Scientist: The target is Virulence-associated protein E from Lachnospiraceae: MPEDTKAGMIQAFLDSHPGDTVCSKQLYKEALNHAFDEPKQWEIREINEIMNQCVTGWNYFSNPRMFAGYGRQKGWERENARTEPATDSGNGTEKIP

The starting binder is a nanobody, numbered sequentially along its chain: QVKLQESGGGLVQPGESLTLSCAVSVRDISYYDFGWYRQAPGKQREMVASITVRGFPNYLDSVKGRFTVSRDNTKNTVKLQMNSLKPEDTAIYYCNALDVKRSSGPEYWGQGTQVTVSS

Modelled complex:
Amino acid sequence: MPEDTKAGMIQAFLDSHPGDTVCSKQLYKEALNHAFDEPKQWEIREINEIMNQCVTGWNYFSNPRMFAGYGRQKGWERENARTEPATDSGNGTEKIP
Amino acid sequence: QVKLQESGGGLVQPGESLTLSCAVSVRDISYYDFGWYRQAPGKQREMVASITVRGFPNYLDSVKGRFTVSRDNTKNTVKLQMNSLKPEDTAIYYCNALDVKRSSGPEYWGQGTQVTVSS
């Protein structure tokens, strides 16, 4: 599958995604339609390259967070996600009016 | 605050079926991912099935083809259909929720429902 096609599928998934976080395993299975297999290391790297090079509006996080069905994973969160009033505020959530 | 209440557990024979239900105490579950976990005595809790906000399911390998997770956002419920039950499926089953709009929000857990598959 050409990289432009995979990037398009990932972008379409992200545009319609209701949540504020994604991980590579989720993108492999849900955006690229691999419900019944597991990604190889090079497939994870390809998704990471797409997220870093072809996708805007999402920020990488390296501290693992829980993803239902995928366990604790590094991933990406929306740049403009609303933050709760919390001790954790401000990181990656700044908006330019 | 999200409260989860499991129901539908019980005692069954091998090969029989049960349907577990998780009632969720919010107005709108459309921004939550859900999981079903189980824990047998003396064992670690393990994820059995999950279902995302988009309705995408994942399963533990040993239950694939036998269990089906589903959600009904209009009734604020999550269900686990368990077919072809085996003694190895005996455990307390827990419903779990994650808010997908909070990047570091808490996991919410129910109190669990017992499933016992006897010979």

Where do they meet?

Colleague: At a patch of target helices, strands and loops. The binder's CDR1 touches target Pro18 and Ala68. CDR2 reaches from target Phe13 across Lys29 and Glu30 to Tyr70, while framework Met47 rests against target Gly69. CDR3 meets target Gly19, Asp20, Arg65, Met66 and Glu77. Every structure and binding outcome here comes from computation rather than experiment.

Scientist: Does S103T, in CDR3, make this a better or a worse binder?

Colleague: A better one, by prediction, so it is carried forward. Ser103 hydrogen-bonds to target Arg65 and Glu77. Threonine keeps a bond to Arg65, gives up Glu77 and leans against target Thr21. Its extra methyl group may supply useful packing, even though binder Lys101 now approaches the like charge of target Arg78.

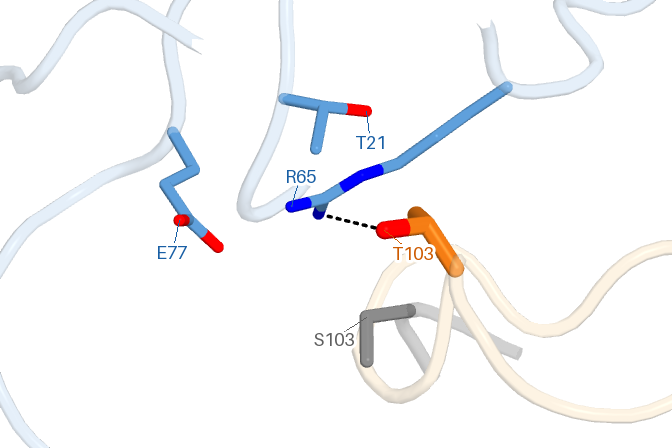
S103T near target Thr21, Arg65 and Glu77, with the old side chain gray, the new one orange and target residues blue. Here and below, any dashes link polar atoms that lie close in one sampled model; the text goes by what most predictions agree on, which may be fewer bonds.

Scientist: Is binding better after N58H, in CDR2?

Colleague: No, it is predicted to be worse. Like asparagine, histidine touches and hydrogen-bonds to target Tyr70, and it adds contact with target Gly69. Elsewhere, binder Arg54 loses target Pro18. Perhaps the larger ring disturbs how CDR2 sits.

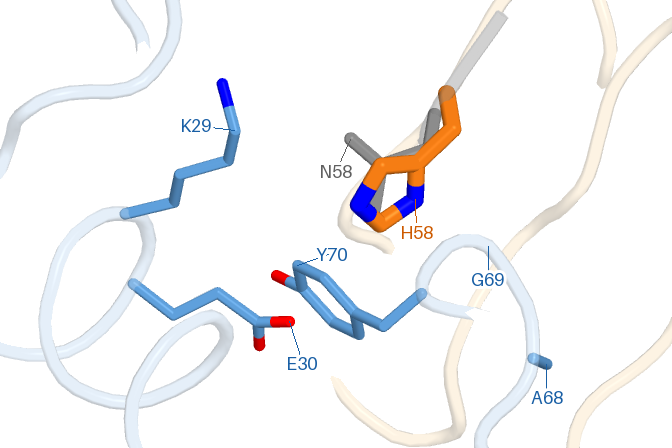
N58H near target Gly69 and Tyr70.

Scientist: Does the R54T variant, also in CDR2, bind less well than the best design so far?

Colleague: No, it is expected to bind about as well, and isn't kept. Arg54 lies against target Phe13 and Pro18 and hydrogen-bonds to target Ser16. Threonine retains only Pro18, so the arginine's longer reach apparently adds little overall.

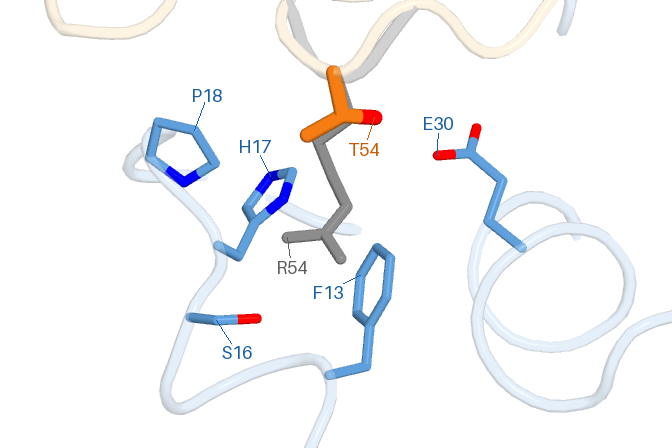
R54T near target Phe13, Ser16 and Pro18.

Scientist: What is the effect of R54V together with F56R?

Colleague: Strongly unfavourable: predicted binding suffers, and no reliable complex emerges. In CDR2, Phe56 normally rests against target Lys29, Glu30 and Ala35. Arginine replaces its flat, nonpolar ring with a flexible, charged chain. Since position 54 tolerates threonine, I suspect F56R, but neither mutation is isolated.

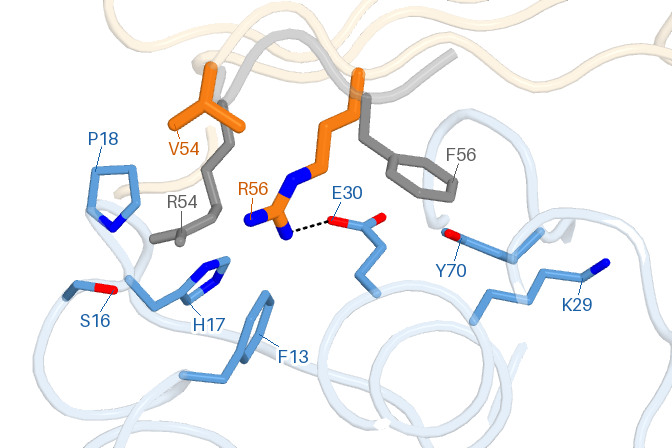
R54V and F56R near target Phe13, Pro18, Lys29 and Glu30.

Scientist: Back in CDR3, does T103N make a better or a worse binder?

Colleague: A worse one, the model says. Asparagine hydrogen-bonds to target Glu77 but loses threonine's contacts with target Thr21 and Arg65, and binder Leu98 comes away from target Ala68. Serine also bonds to Glu77 and also trails threonine, suggesting that compact packing matters more here than that bond.

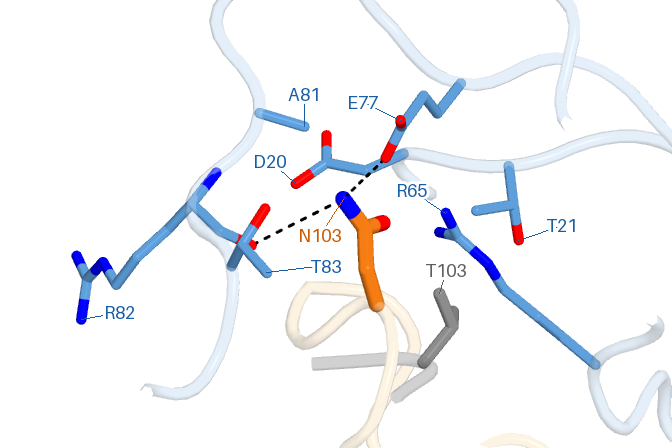
T103N near target Thr21, Arg65 and Glu77.

Scientist: Does binding improve with F56T and L98A?

Colleague: No, it is predicted to be far worse, with no dependable placement of the binder. Phe56 covers target Lys29, Glu30 and Ala35, while Leu98 in CDR3 covers target Met66, Phe67 and Ala68. Shrinking both probably removes too much buried nonpolar surface, though their shares can't be separated.

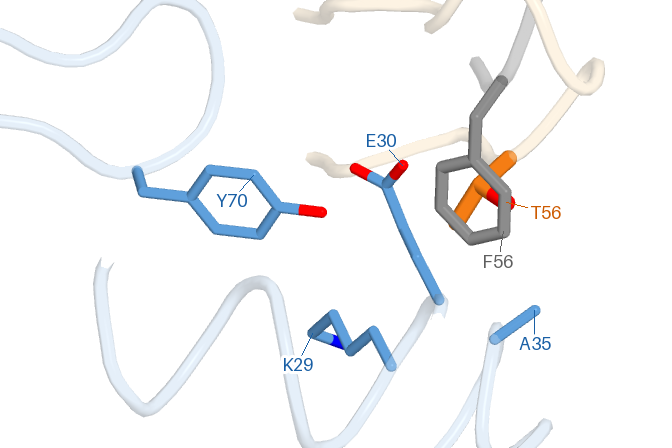
F56T near target Lys29, Glu30 and Ala35.

Scientist: Does the variant with V100L and R102K, both in CDR3, bind less well?

Colleague: Yes, much less well by prediction, and its position on the target is uncertain. Val100 touches target Gly19 and pairs its backbone with target Asp20, whereas Arg102 has no consistent partner. Both substitutions are chemically mild, and the contacts don't explain the loss or say which causes it.

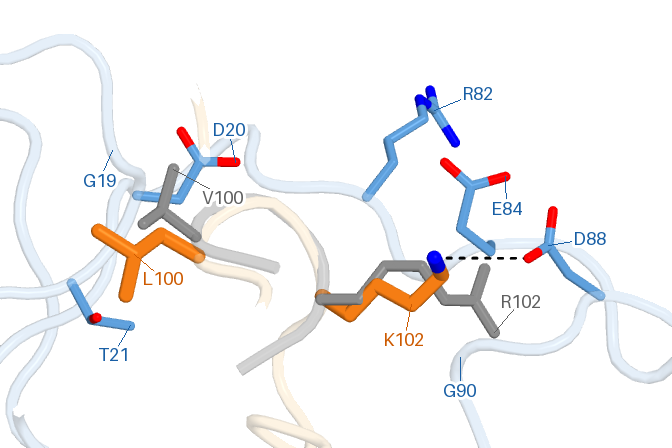
V100L and R102K near target Gly19, Asp20 and Thr21.

Scientist: How do S50A and R54T together, in CDR2, affect binding?

Colleague: Favourably: predicted binding improves, and this becomes the best design so far. Ala50 stays against target Ala68 but gives up serine's hydrogen bond to the backbone of target Gly69. Thr54 again keeps only target Pro18. Because R54T alone is neutral, the gain points to S50A, by itself or in combination. A small nonpolar group may suit Ala68 better than a hydroxyl does.

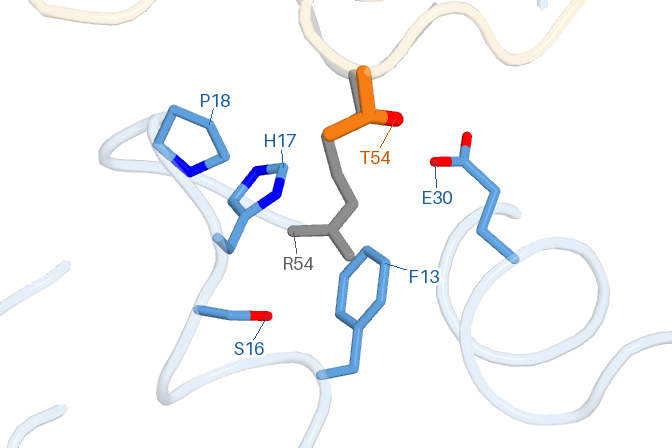
R54T near target Phe13, Ser16 and Pro18.

Scientist: Is the binder better or worse with T52I, in the same loop?

Colleague: Far worse, in the prediction. Thr52 only grazes target Glu30 and Ala68. Isoleucine finds no lasting contact, the binder shifts, and its Asn58 loses a hydrogen bond to target Lys29 that the best design so far makes. A larger, wholly nonpolar side chain may fit poorly beside the charged Glu30.

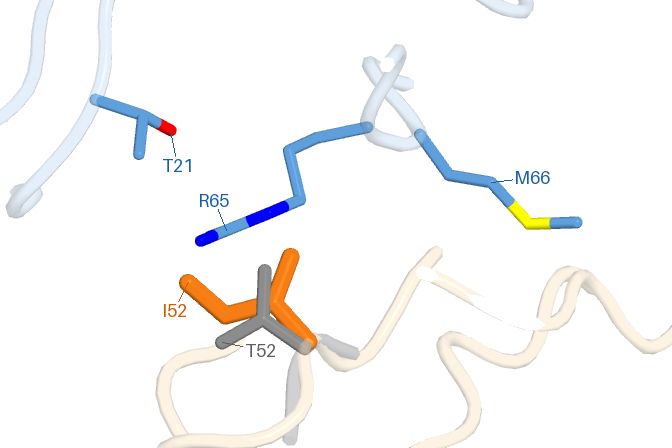
T52I with target Thr21, Arg65 and Met66, the old binder laid onto the new pose.

Scientist: Is binding better after N58Y?

Colleague: No, modelled binding is far worse. Asn58 hydrogen-bonds to target Lys29 and Tyr70, while tyrosine makes neither bond and touches only target Gly69. Taken with the histidine result, this suggests that rings are too bulky here.

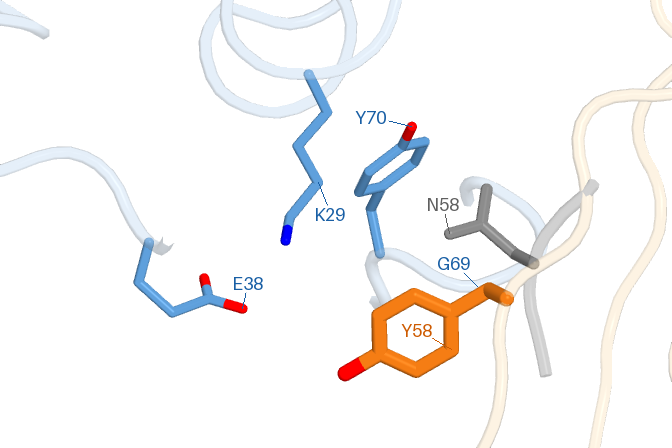
N58Y near target Lys29, Gly69 and Tyr70.

Scientist: Does the F56D variant bind less well than the best design so far?

Colleague: Yes, it is expected to bind much less well. The binder adopts a different pose, with position 56 leaving target Lys29, Glu30 and Ala35 for target Gly19 and Asp20. There the aspartate hydrogen-bonds to the backbone of Asp20 but sits near its negative charge. This single mutation supports the idea that the phenylalanine ring anchors CDR2.

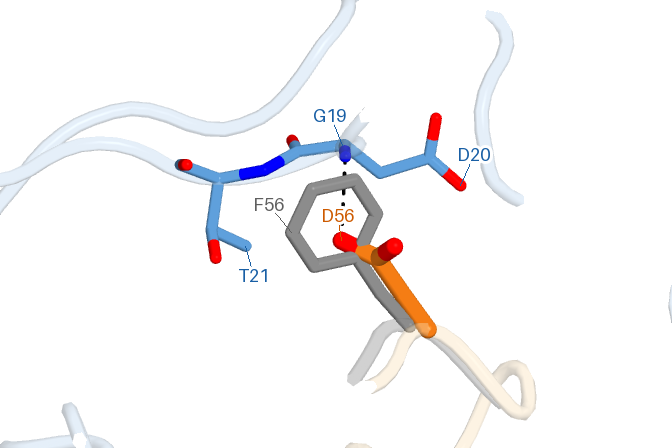
F56D with target Gly19, Asp20 and Thr21, the old binder laid onto the new pose.

Scientist: What does Y108H, at the end of CDR3, do to binding?

Colleague: Its predicted effect is about neutral, so tyrosine stays. Tyr108 touches Asn91, near the target's C terminus. Histidine has no regular partner and the binder shifts, with little consequence, so that outlying contact seems dispensable.

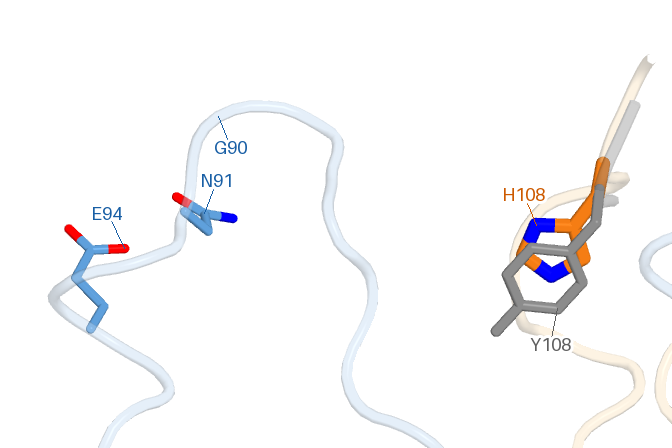
Y108H near target Gly90, Asn91 and Glu94.

Scientist: Do A50L and N58S make a better or a worse binder?

Colleague: A far worse one by prediction, with no credible docking. Ala50 sits directly against target Ala68, where leucine may lack room. Serine is shorter than Asn58 and may not reach target Lys29 and Tyr70. Either or both could be responsible.

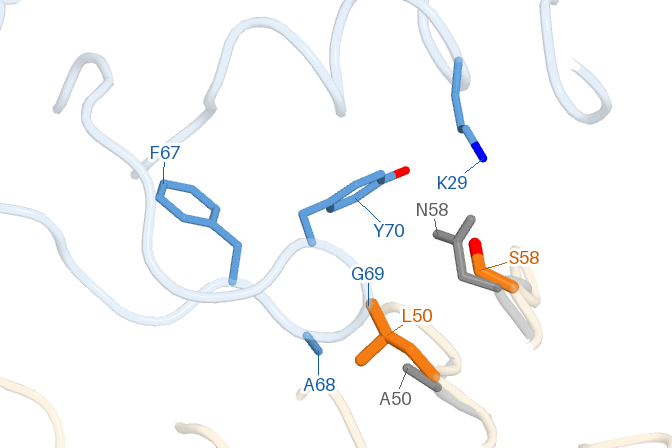
A50L and N58S near target Lys29, Ala68 and Tyr70, the variant laid onto the earlier design's pose.

Scientist: Is binding better after D33V with Y108N?

Colleague: No, it is computed to be far worse, and the binder has no settled position. Asp33, in CDR1, lies against target Ala68, and valine puts a branched, nonpolar group there. Losing the contact between Tyr108 and target Asn91 costs little with histidine, which casts suspicion on D33V without isolating it.

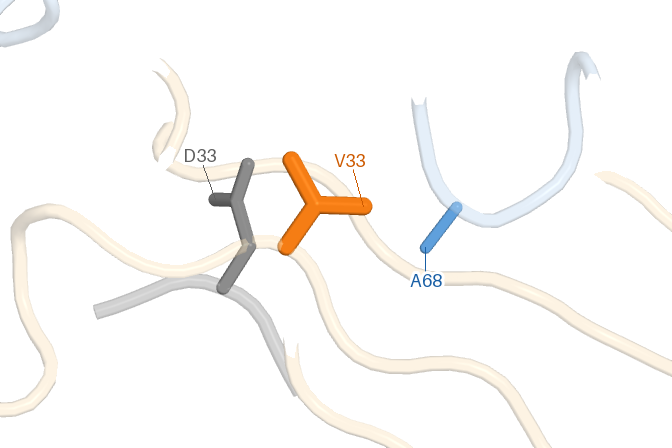
D33V near target Ala68.

Scientist: Does the variant with only D33K bind less well?

Colleague: Yes, far less well in the model, again without a trustworthy complex. Lysine reverses the charge and puts a much longer chain beside target Ala68. This position seems to need something short and polar, though I can't separate size from charge.

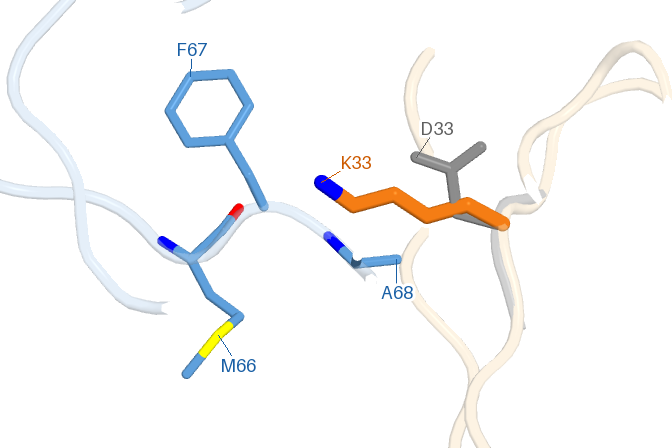
D33K near target Met66, Phe67 and Ala68, the variant laid onto the earlier design's pose.

Scientist: How would you describe the effect of V100M, in CDR3?

Colleague: Favourable: predicted binding improves, and the mutation is kept. Methionine trades valine's contact with target Gly19 for target Arg65 and Phe67. Its backbone still pairs with target Asp20 and now bonds to target Thr21 too. The long, flexible side chain plausibly reaches surface that valine cannot.

The binder also shifts. Its Asp33 gains a hydrogen bond to the backbone of target Ala68, and its Thr52 gains one to target Glu30. Meanwhile binder Thr54 leaves target Pro18, and binder Asn58 loses its bonds to target Lys29 and Tyr70, so those bonds appear not to be essential.

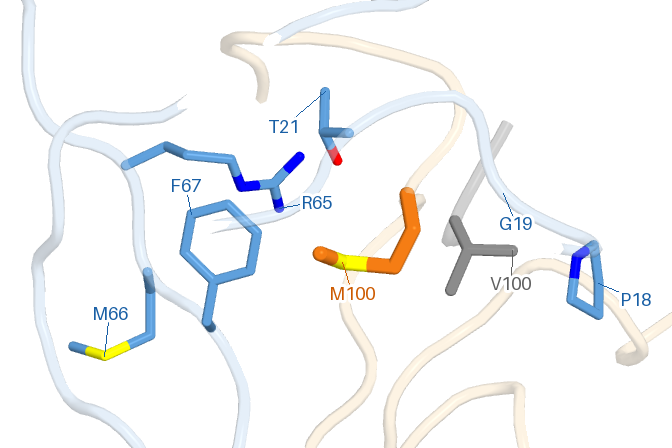
V100M near target Gly19, Thr21, Arg65 and Phe67.

Scientist: Does S30G, in CDR1, leave the binder better or worse?

Colleague: Neither; predicted binding stays comparable, and serine is retained. Both residues merely brush target Pro18, so removing the side chain probably takes little from the interface.

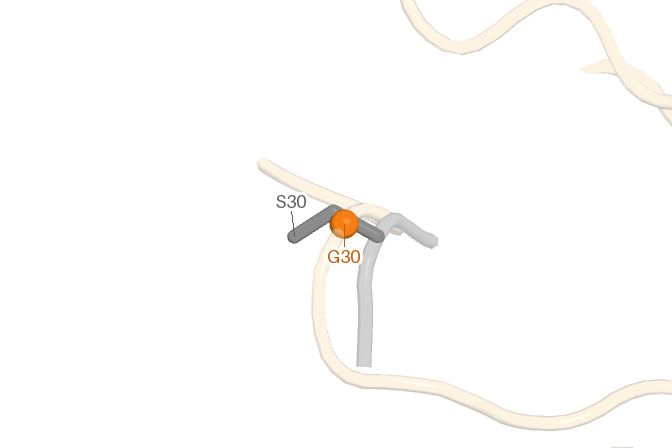
S30G, with no target residue close enough to be drawn.

Scientist: Is binding better after T103I?

Colleague: Not better; it is predicted to be about the same, so threonine stays. In the shifted pose Thr103 rests against target Phe61 and Glu77, and isoleucine does likewise. Both branch next to the backbone, and that shape now seems to matter more than the hydroxyl.

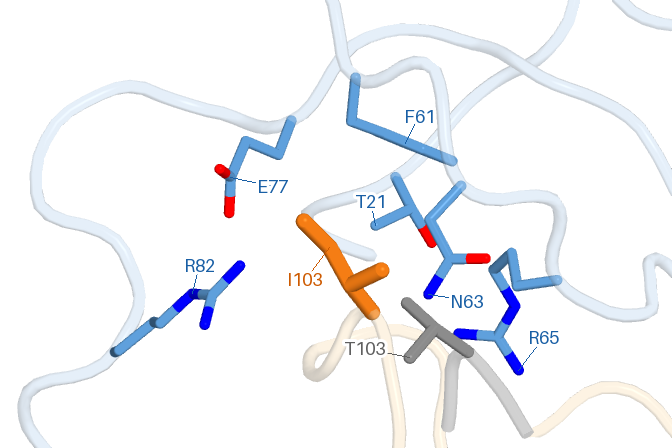
T103I near target Phe61 and Glu77.

Scientist: Which design is best overall?

Colleague: The one carrying S50A, R54T, V100M and S103T. It is predicted to bind far better than the starting nanobody, with a confidently modelled interface: QVKLQESGGGLVQPGESLTLSCAVSVRDISYYDFGWYRQAPGKQREMVAAITVTGFPNYLDSVKGRFTVSRDNTKNTVKLQMNSLKPEDTAIYYCNALDMKRTSGPEYWGQGTQVTVSS

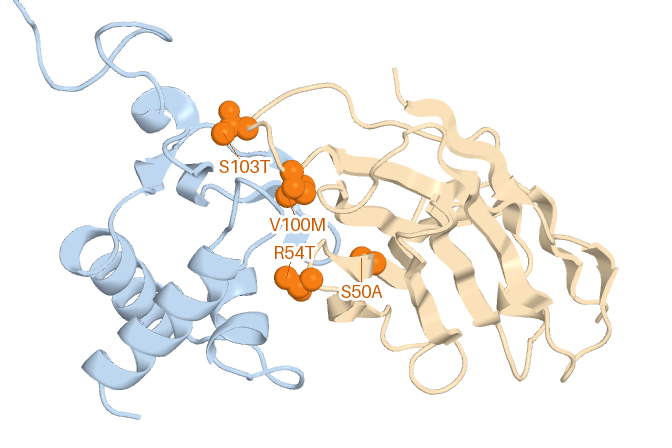
The final complex, with the target pale blue, the binder pale orange and side chains that differ from the start as orange spheres.

Scientist: So what does this target want from a binder?

Colleague: The predictions favour close nonpolar packing supported by backbone hydrogen bonds. In CDR3, that means methionine at 100, lying against target Arg65 and Phe67 while its backbone pairs with target Asp20 and Thr21. Binder Leu98 covers target Met66 to Ala68, though it is never changed alone. Position 103 suits a branched threonine or isoleucine beside target Phe61 and Glu77.

In CDR2, they favour phenylalanine at 56 against target Lys29, Glu30 and Ala35, and a small polar threonine at 52 bonding to Glu30. Around target Ala68 and Gly69, they favour compact binder residues: aspartate at 33, alanine at 50 and asparagine at 58. Binder positions 30, 54 and 108 each tolerate a smaller residue.

The changes they disfavour are replacing the Phe56 ring, putting rings at 58, and using lysine at 33, isoleucine at 52 or asparagine at 103.